A binder for the RNA polymerase sigma-70 region 4 domain-containing protein from Catenulispora faced a problem of mixed chemistry. The site, formed by helices and their connecting loops, combined leucine and phenylalanine side chains with arginines, glutamates and a histidine. An antibody Fv had to cover the hydrophobic groups while leaving the charged and polar ones either a partner or access to water.

The target sequence, possibly one domain of the protein, was: MTERGAFREKFDALDAAMRATLVFRYREGLPLAHVAQLVEADVERLGPRIERALAGLGCGEEALRQRLDELRDDPGLSSFALITVVRAERRRRRFRLGGLVWRRA

The starting Fv was: VH: QVQLVQSGAEVKKPGASVKVSCKASGYTFEVVIDEWVRQAPRQGLEWMGEIIQILGSIRLNQKFKDRVTMTRDTSTSTVYMELSSLRSEDTAVYYCARSIFRYLPQYWGQGTLVTVSS VL: DIVMTQTPLSLSVTPGQPASISCRSSQSLLDSAGNTQLYWYLHKPGQPPQLLIYEVSKRFSGVPDRFSGSGSGTDFTLKISRVEAEDVGVYYCMQSYSRTNTFGGGTKVEIK

Here is the predicted structure of the unmutated complex.
């Protein structure tokens, strides 16, 4: 597995909100409060989650920014695509927490 | 290079409305937040609000909430700020700006003087 | 809203001498990612505002190294090690910790 493939596999394993968070914070350079609004997250919890994600990816902030810049033409990493996936996953999570799906084996 | 060009100066009477445009050109980030800041004569900078272009969402300083409308035209890369029910206290230079951080300069428009007088 | 208080209101400086500007916020500007959302702007006569310092102490691209920022928590300082004629203008601190950005009242720097 190439180094690019190893990074991409780890990045894709992150949840949708965290993938969007990293793109908006590091590729687009938005302040944390704006990122939290875009991904519908609690801004107070977002920093620690970012730290854990960076540790799991095995790279620092500047290296992550460079790798995400290299992926700017990937249609699955467009800002619209990322927001769309985040909203779909939040809808699914609310459904599963609110009903019998949570209780099924 | 990113450049923000604003519409020209306006003279208005109390009670009228003014609509200031801000056209962006050059390279921009994929997620764009455009902000509006004004400065009245002999006063400091005052943040008026913002529009997050990809969402079309607007956040306003409460002081202006009922009088300010912000819109966009993505086909022309232009954002607008409209201030209604003008008062003499609204005489100011109005700036648009784009929020960016450490790797690209923050870009400001040249300013639009709006004068409200009887 | 977070209140930003600057002192002094104005400053007259002999060319080549240092200048120091204080900014105090009504609450901590440290975000959950460990970055402090405090910015410094210069508004020169006849020009739009320009960013000098971001995140307390980081110099924006093209800003001379005679400008430095420091501070933590609620107390912040902008220093100009040797004031030059082109440094004349009004200096503003600004917070972007919350979605309602707020500027300090400004500090006018003049050459005497």
């Amino acid at each position: 597995m190439t180094e690019r493939g190893a990074f991409r596999e780890k990045f894709d394993a992150l949840d949708a909100a965290m993938r969007a968070t990293l793109v908006f914070r590091y590729r687009e350079g938005l302040p944390l409060a704006h990122v939290a609004q875009l991904v519908e997250a609690d801004v107070e919890r977002l920093g620690p989650r970012i730290e854990r994600a960076l540790a799991g990816l095995g790279c620092g902030e500047e290296a992550l920014r460079q790798r995400l810049d290299e992926l700017r033409d990937d249609p699955g990493l467009s800002s619209f695509a990322l927001i769309t996936v985040v909203r779909a996953e939040r809808r699914r999570r609310r459904f599963r927490l609110g009903g019998l799906v949570w209780r099924r084996a | 290079q990113v450049q923000l060009v604003q519409s020209g100066a306006e003279v208005k009477k109390p009670g009228a409305s003014v609509k200031v445009s801000c056209k962006a050109s050059g390279y921009t980030f994929e997620v764009v937040i455009d902000e509006w800041v004004r400065q009245a004569p002999r006063q400091g900078l005052e943040w008026m609000g913002e529009i997050i272009q990809i969402l079309g969402s607007i956040r306003l300083n409460q002081k202006f909430k009922d009088r300010v409308t912000m819109t966009r035209d993505t086909s022309t890369s232009t954002v607008y700020m409209e201030l209604s029910s003008l008062r003499s206290e609204d005489t100011a230079v109005y700036y648009c700006a784009r929020s960016i951080f450490r790797y690209l300069p923050q870009y400001w428009g040249q300013g639009t003087l709006v004068t409200v007088s009887s | 809203d977070i209140v930003m208080t600057q002192t002094p209101l104005s400053l007259s400086v002999t060319p080549g001498q240092p200048a120091s500007i204080s900014c105090r916020s009504s609450q901590s500007l440290l975000d959950s990612a460990g970055n402090t959302q405090l910015y410094w702007y210069l508004h020169k006569p006849g020009q739009p505002p320009q960013l000098l310092i971001y995140e307390v102490s980081k110099r924006f691209s093209g800003v001379p190294d005679r400008f430095s920022g420091s501070g933590s928590g609620t107390d912040f300082t902008l220093k100009i090690s040797r004031v030059e004629a082109e440094d004349v203008g009004v200096y503003y601190c600004m917070q972007s910790y919350s979605r309602t950005n707020t500027f300090g009242g400004g500090t006018k720097v003049e050459i005497k």

All structures and all effects on binding described here were computed predictions, not measurements. Each mutant was compared with the working design, the best one up to that point, beginning with the starting Fv. Antibody residues are marked VH or VL, and all others belong to the target. Numbering runs sequentially along each chain and follows no antibody scheme.

## VH p.Tyr103Arg

The first mutant carried VH p.Tyr103Arg, in CDR-H3, and came out behind in the prediction. The tyrosine had made no steady contact with the target, yet with arginine in its place the Fv could not be positioned reliably. No lost contact explained this. The ring may have supported the conformation of the loop, a role for which a flexible, positively charged side chain would be poorly suited.

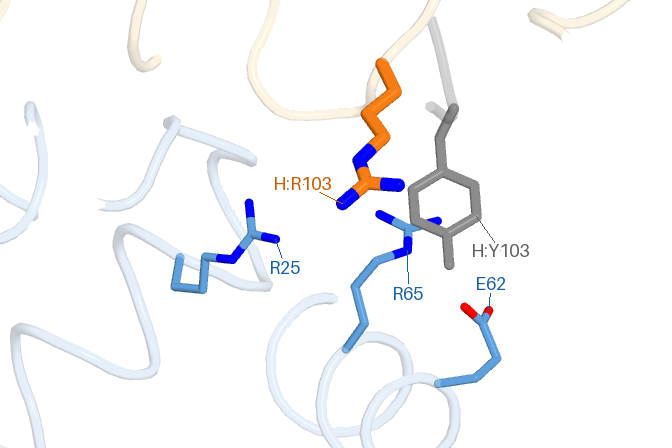
VH p.Tyr103Arg is laid onto the earlier design's pose, with the old side chain in gray, the new one in orange, and target Arg25, Glu62 and Arg65 in blue. Here and below, any dashes link polar atoms that lie close in one sampled model; the discussion ignores those that don't recur across predictions.

## VH p.Tyr103His

At the same position, VH p.Tyr103His also fell behind the working design. Again a residue with no regular target partner was replaced, and again the modelled complex became uncertain. Histidine is aromatic but smaller and more polar than tyrosine, which suggested that ring size or hydrophobicity mattered here as well as aromaticity.

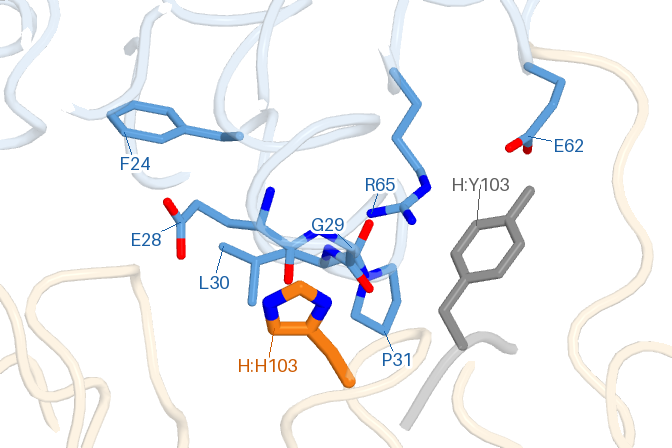
VH p.Tyr103His is superimposed on the earlier pose, with target residues including Phe24, Glu28, Gly29, Leu30 and Pro31.

## VL p.Ser32Leu

The prediction placed VL p.Ser32Leu, in CDR-L1, behind the working design. The serine had hydrogen-bonded to the backbone of target Val43 and Gly47 while resting against Glu44, whereas the leucine mutant had no dependable binding geometry. A small hydroxyl group can approach a helix closely enough to reach its main chain. Leucine offered no such group and needed more room, and either difference could have caused the setback.

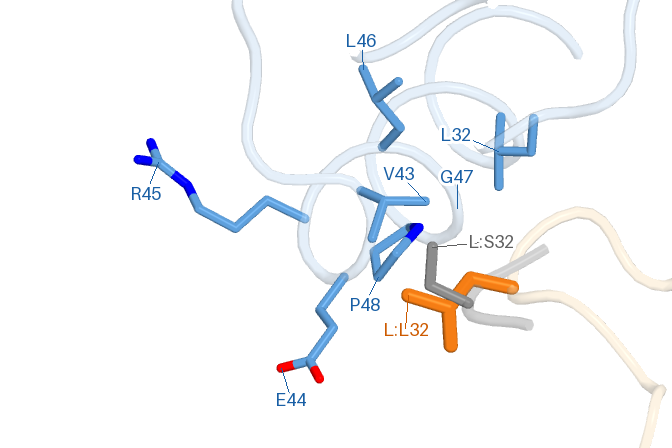
VL p.Ser32Leu is shown with target Leu32 and the stretch from Val43 to Pro48.

## VH p.Glu30Met

With VH p.Glu30Met, in CDR-H1, the mutant came out behind. The glutamate had formed a salt bridge with target Arg27, lain against Ser78 and Ser79, and hydrogen-bonded to both the side chain and backbone of Ser79. With methionine, the arrangement of the complex was left in doubt. A thioether cannot take over the polar interactions of a carboxylate, and these apparently outweighed any repulsion between the glutamate and nearby target Glu28.

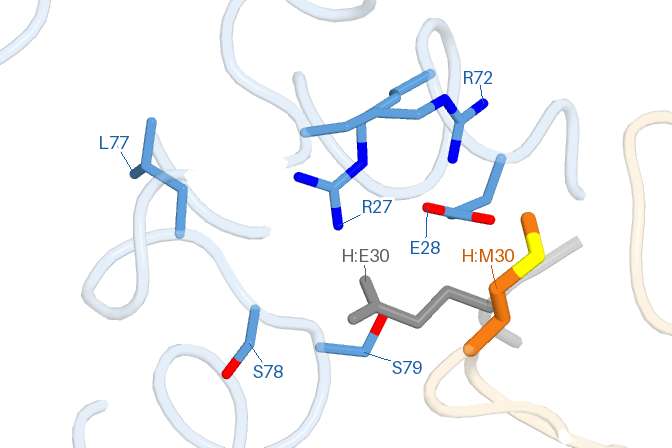
VH p.Glu30Met appears among target Arg27, Glu28, Arg72, Leu77, Ser78 and Ser79.

## VH p.Ile33Thr

Another CDR-H1 edit, VH p.Ile33Thr, trailed in the prediction, leaving the starting Fv as the working design. Isoleucine had leaned against target His34, but the threonine mutant could not be placed with confidence. Threonine kept the branched shape while being shorter and more polar, so the position probably depended on enough nonpolar surface to meet the histidine ring.

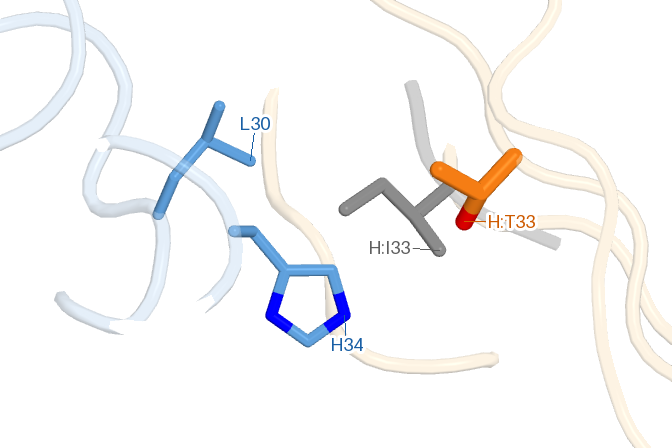
VH p.Ile33Thr is drawn beside target Leu30 and His34.

## VH p.Phe101Pro

The CDR-H3 edit VH p.Phe101Pro came out ahead in the prediction and entered the working design. Phenylalanine had lain against target Gly29, whereas proline only grazed Glu28, and elsewhere VH Ile54 lost its contact with target Ile83. The contacts therefore did not account for the gain. Proline restricts backbone rotation, and it may have favored a CDR-H3 shape suited to the facing target loop.

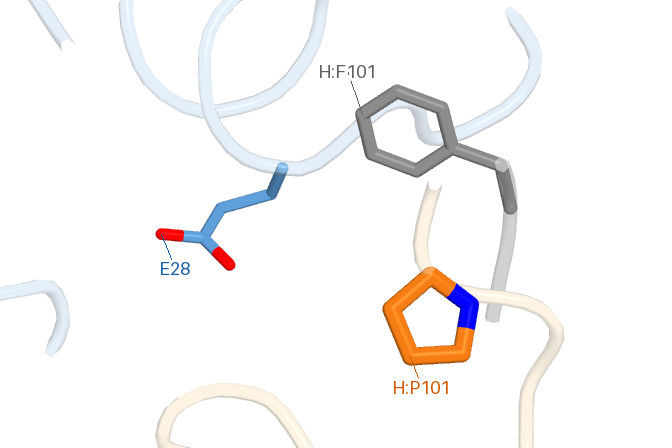
VH p.Phe101Pro is shown near target Glu28, with the old binder laid onto the new pose.

## VH p.Ile58Thr

Against this new working design, VH p.Ile58Thr in CDR-H2 came out behind. The isoleucine had only brushed target Gln37, and threonine kept no consistent contact, although VH Ile54 regained target Ile83. Such small changes explained little. One possibility was that the isoleucine contributed to packing within the antibody.

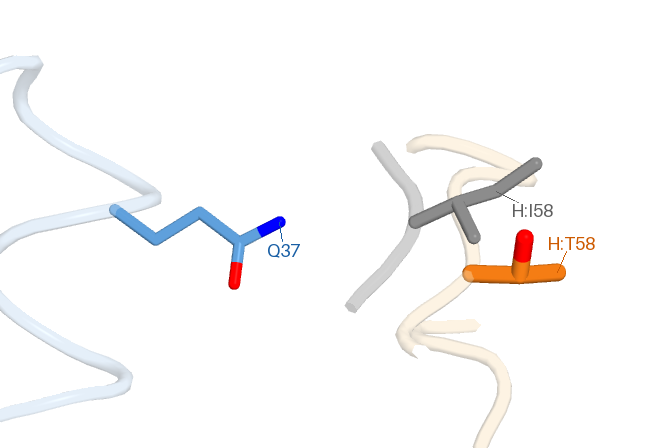
VH p.Ile58Thr is seen with target Gln37.

## VH p.Tyr103Phe

The mutant bearing VH p.Tyr103Phe finished about level with the working design and was not carried forward. Neither ring engaged the target steadily. Taken with the arginine and histidine mutants, which were made on the starting Fv, this result suggested that the hydroxyl was dispensable and that the useful feature was a largely nonpolar six-membered ring.

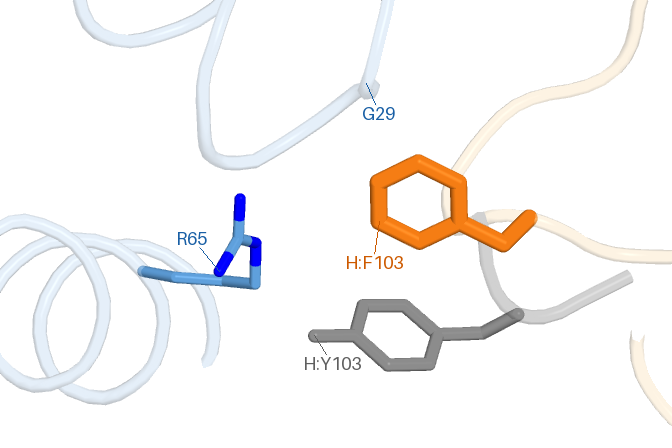
VH p.Tyr103Phe is shown with target Gly29 and Arg65, the old binder overlaid on the new pose.

## VL p.Asn35Glu

In CDR-L1, VL p.Asn35Glu left the prediction essentially unchanged, and asparagine was retained. Its hydrogen bond to target Arg25 gave way in the mutant to a salt bridge and close packing with the same residue. However, the new carboxylate also lay near target Glu61. Repulsion there, together with the cost of partly desolvating a charge, may have cancelled the added attraction.

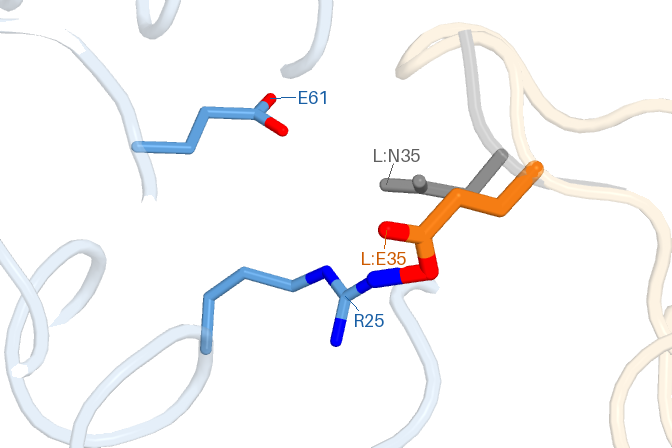
VL p.Asn35Glu is drawn with target Arg25 and Glu61.

## VL p.Gln37Glu

Two residues along, VL p.Gln37Glu moved ahead in the prediction and was kept. Glutamine had made only glancing contact with target Pro31. Glutamate settled against that proline and formed a salt bridge with target Arg25. Because the two side chains are nearly the same size, charge was the likely source of the gain. Unlike the glutamate at VL position 35, this one reached the arginine with no evident close approach to another target acid, and VL Asn35 remained available for hydrogen bonding.

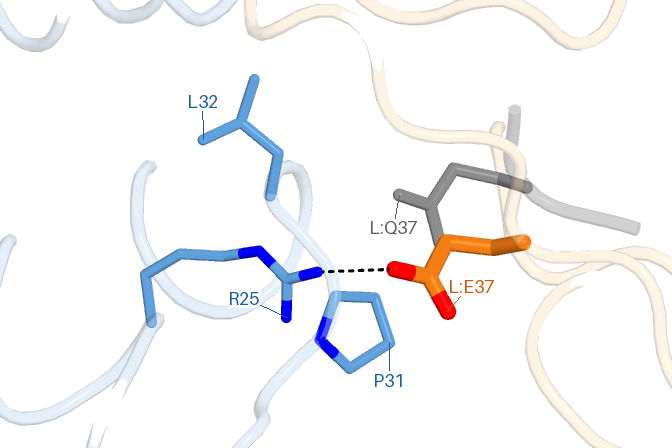
VL p.Gln37Glu appears alongside target Arg25, Pro31 and Leu32.

## VL p.Asp31Gln

The CDR-L1 edit VL p.Asp31Gln came out neither ahead nor behind and was set aside. Both side chains rested against target Leu32, but their neighbors rearranged. VL Ser32 lost its hydrogen bonds to the backbone of target Val43 and Gly47, along with its contact with Glu44. In exchange, VL Ser32 and VL Ala33 nestled against Gly47, and the VL Ala33 backbone hydrogen-bonded to target Arg25. The loop seemed to have traded one set of interactions for another of similar worth.

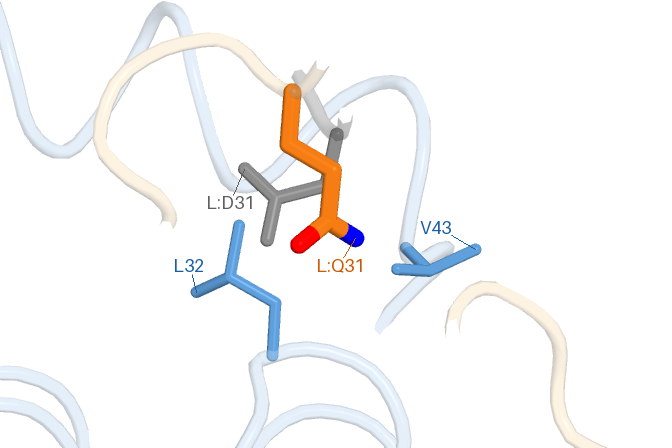
VL p.Asp31Gln is pictured with target Leu32 and Val43.

## VH p.Pro105Met

With VH p.Pro105Met, in CDR-H3, the mutant came out far ahead in the prediction and became the working design. Neither proline nor methionine held a persistent contact with the target, and the changes appeared elsewhere. VH Leu55 gained contact with target Arg87, VH Arg59 with His34, and VH Pro101 with Gly29, while a main-chain hydrogen bond between VH Arg102 and target Glu28 disappeared.

The effect was presumably indirect. Methionine may have freed the backbone or filled space within the Fv, allowing both CDR-H2 and CDR-H3 to sit better on the target. The contacts did not distinguish these explanations.

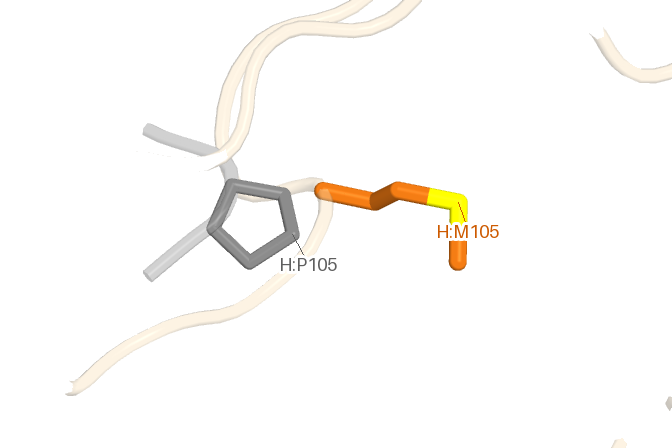
VH p.Pro105Met is shown with no target residue close enough to be drawn.

## VH p.Ile52Arg

The prediction put VH p.Ile52Arg, in CDR-H2, far behind the working design. Isoleucine had fitted against target His34 and Leu38. Arginine kept Leu38 and reached Gln37, hydrogen-bonding to its backbone, but no longer met His34. VH Glu50 also lost its hydrogen bond to that histidine, and VH Ile33 parted from target Leu30. The long, charged side chain appeared to disturb the fit around His34 at a cost well beyond what its new hydrogen bond repaid.

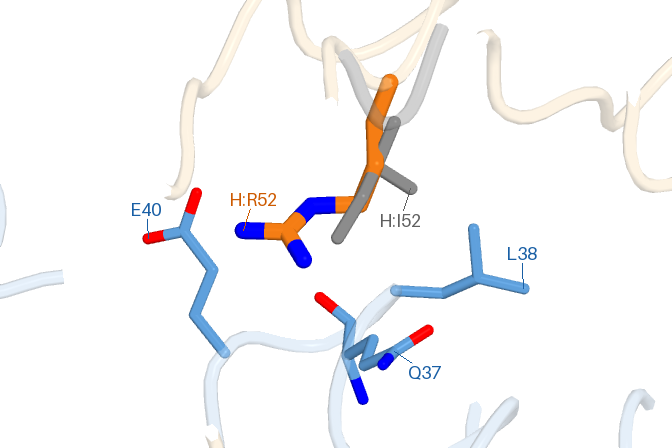
VH p.Ile52Arg is shown with target Gln37, Leu38 and Glu40, the old binder superimposed on the new pose.

## VH p.Val31Trp

The CDR-H1 mutant VH p.Val31Trp finished behind. Tryptophan preserved the valine's contacts with target Phe24, Glu28 and Leu30, extended to Leu38, Ser79 and Ile83, and hydrogen-bonded to Ser79. Meanwhile, the adjacent VH Glu30 lost its salt bridge to target Arg27 and its contact with Ser78, and VH Ile33 lost Leu30. The bulky indole probably gained its extra surface by displacing more valuable interactions, in keeping with the earlier result at VH Glu30.

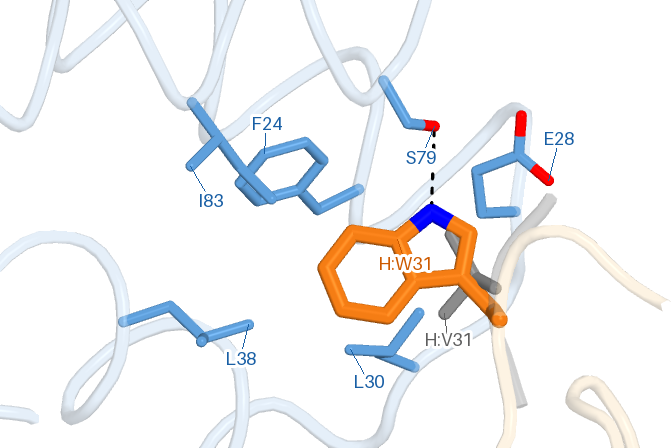
VH p.Val31Trp is drawn among target Phe24, Glu28, Leu30, Leu38, Ser79 and Ile83.

## VL p.Tyr39Arg

VL p.Tyr39Arg, in CDR-L1, came out about even with the working design and was not adopted. Tyrosine had skimmed target Pro31, and arginine found no lasting partner. Elsewhere VH Arg102 gained contact with target Gly29, while VH Glu30 lost contact with Ser78. The position's marginal involvement may explain why it tolerated so different a side chain.

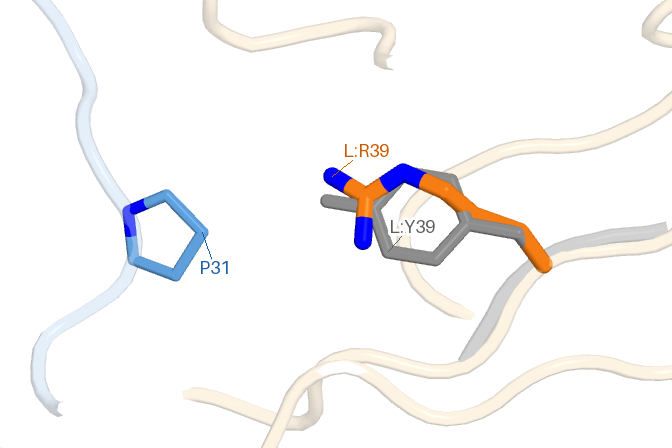
VL p.Tyr39Arg is seen near target Pro31.

## The resulting interface

The best design overall combined VH p.Phe101Pro, VL p.Gln37Glu and VH p.Pro105Met. It came out far ahead of the starting Fv in the prediction, and its interface was modelled with confidence.

Its sequence was: VH: QVQLVQSGAEVKKPGASVKVSCKASGYTFEVVIDEWVRQAPRQGLEWMGEIIQILGSIRLNQKFKDRVTMTRDTSTSTVYMELSSLRSEDTAVYYCARSIPRYLMQYWGQGTLVTVSS VL: DIVMTQTPLSLSVTPGQPASISCRSSQSLLDSAGNTELYWYLHKPGQPPQLLIYEVSKRFSGVPDRFSGSGSGTDFTLKISRVEAEDVGVYYCMQSYSRTNTFGGGTKVEIK

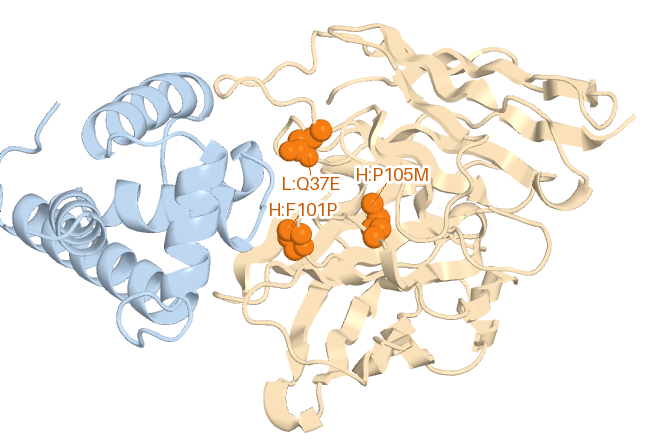
The whole final complex is shown with the target in pale blue, the binder in pale orange, and the side chains that differ from the start as orange spheres.

The predictions favored acidic side chains placed opposite target arginines, with VH Glu30 at Arg27 and Ser79, and VL Glu37 at Arg25. They favored compact hydrophobic residues at VH Val31, VH Ile33 and VH Ile52, over target Phe24, Leu30, His34 and Leu38. VH Ile54 and VH Leu55, neither of which was varied, extended this cover to Phe80 and Ile83. Hydrogen bonds completed the modelled interface, from the small VL Ser32 to the target backbone, and from the untested VH Glu50, VH Arg59 and VL Tyr97 to target His34, Gln37 and Glu44. In CDR-H3, the preference was for VH Pro101, VH Met105, and tyrosine or phenylalanine at VH position 103, probably for reasons of loop shape.

The predictions disfavored removing the polar groups of VH Glu30 or VL Ser32, shortening VH Ile33 or VH Ile58 to threonine, and placing arginine or histidine at VH position 103. They also weighed against tryptophan at VH position 31 and especially arginine at VH position 52, larger side chains whose new contacts came at the expense of those their neighbors had made.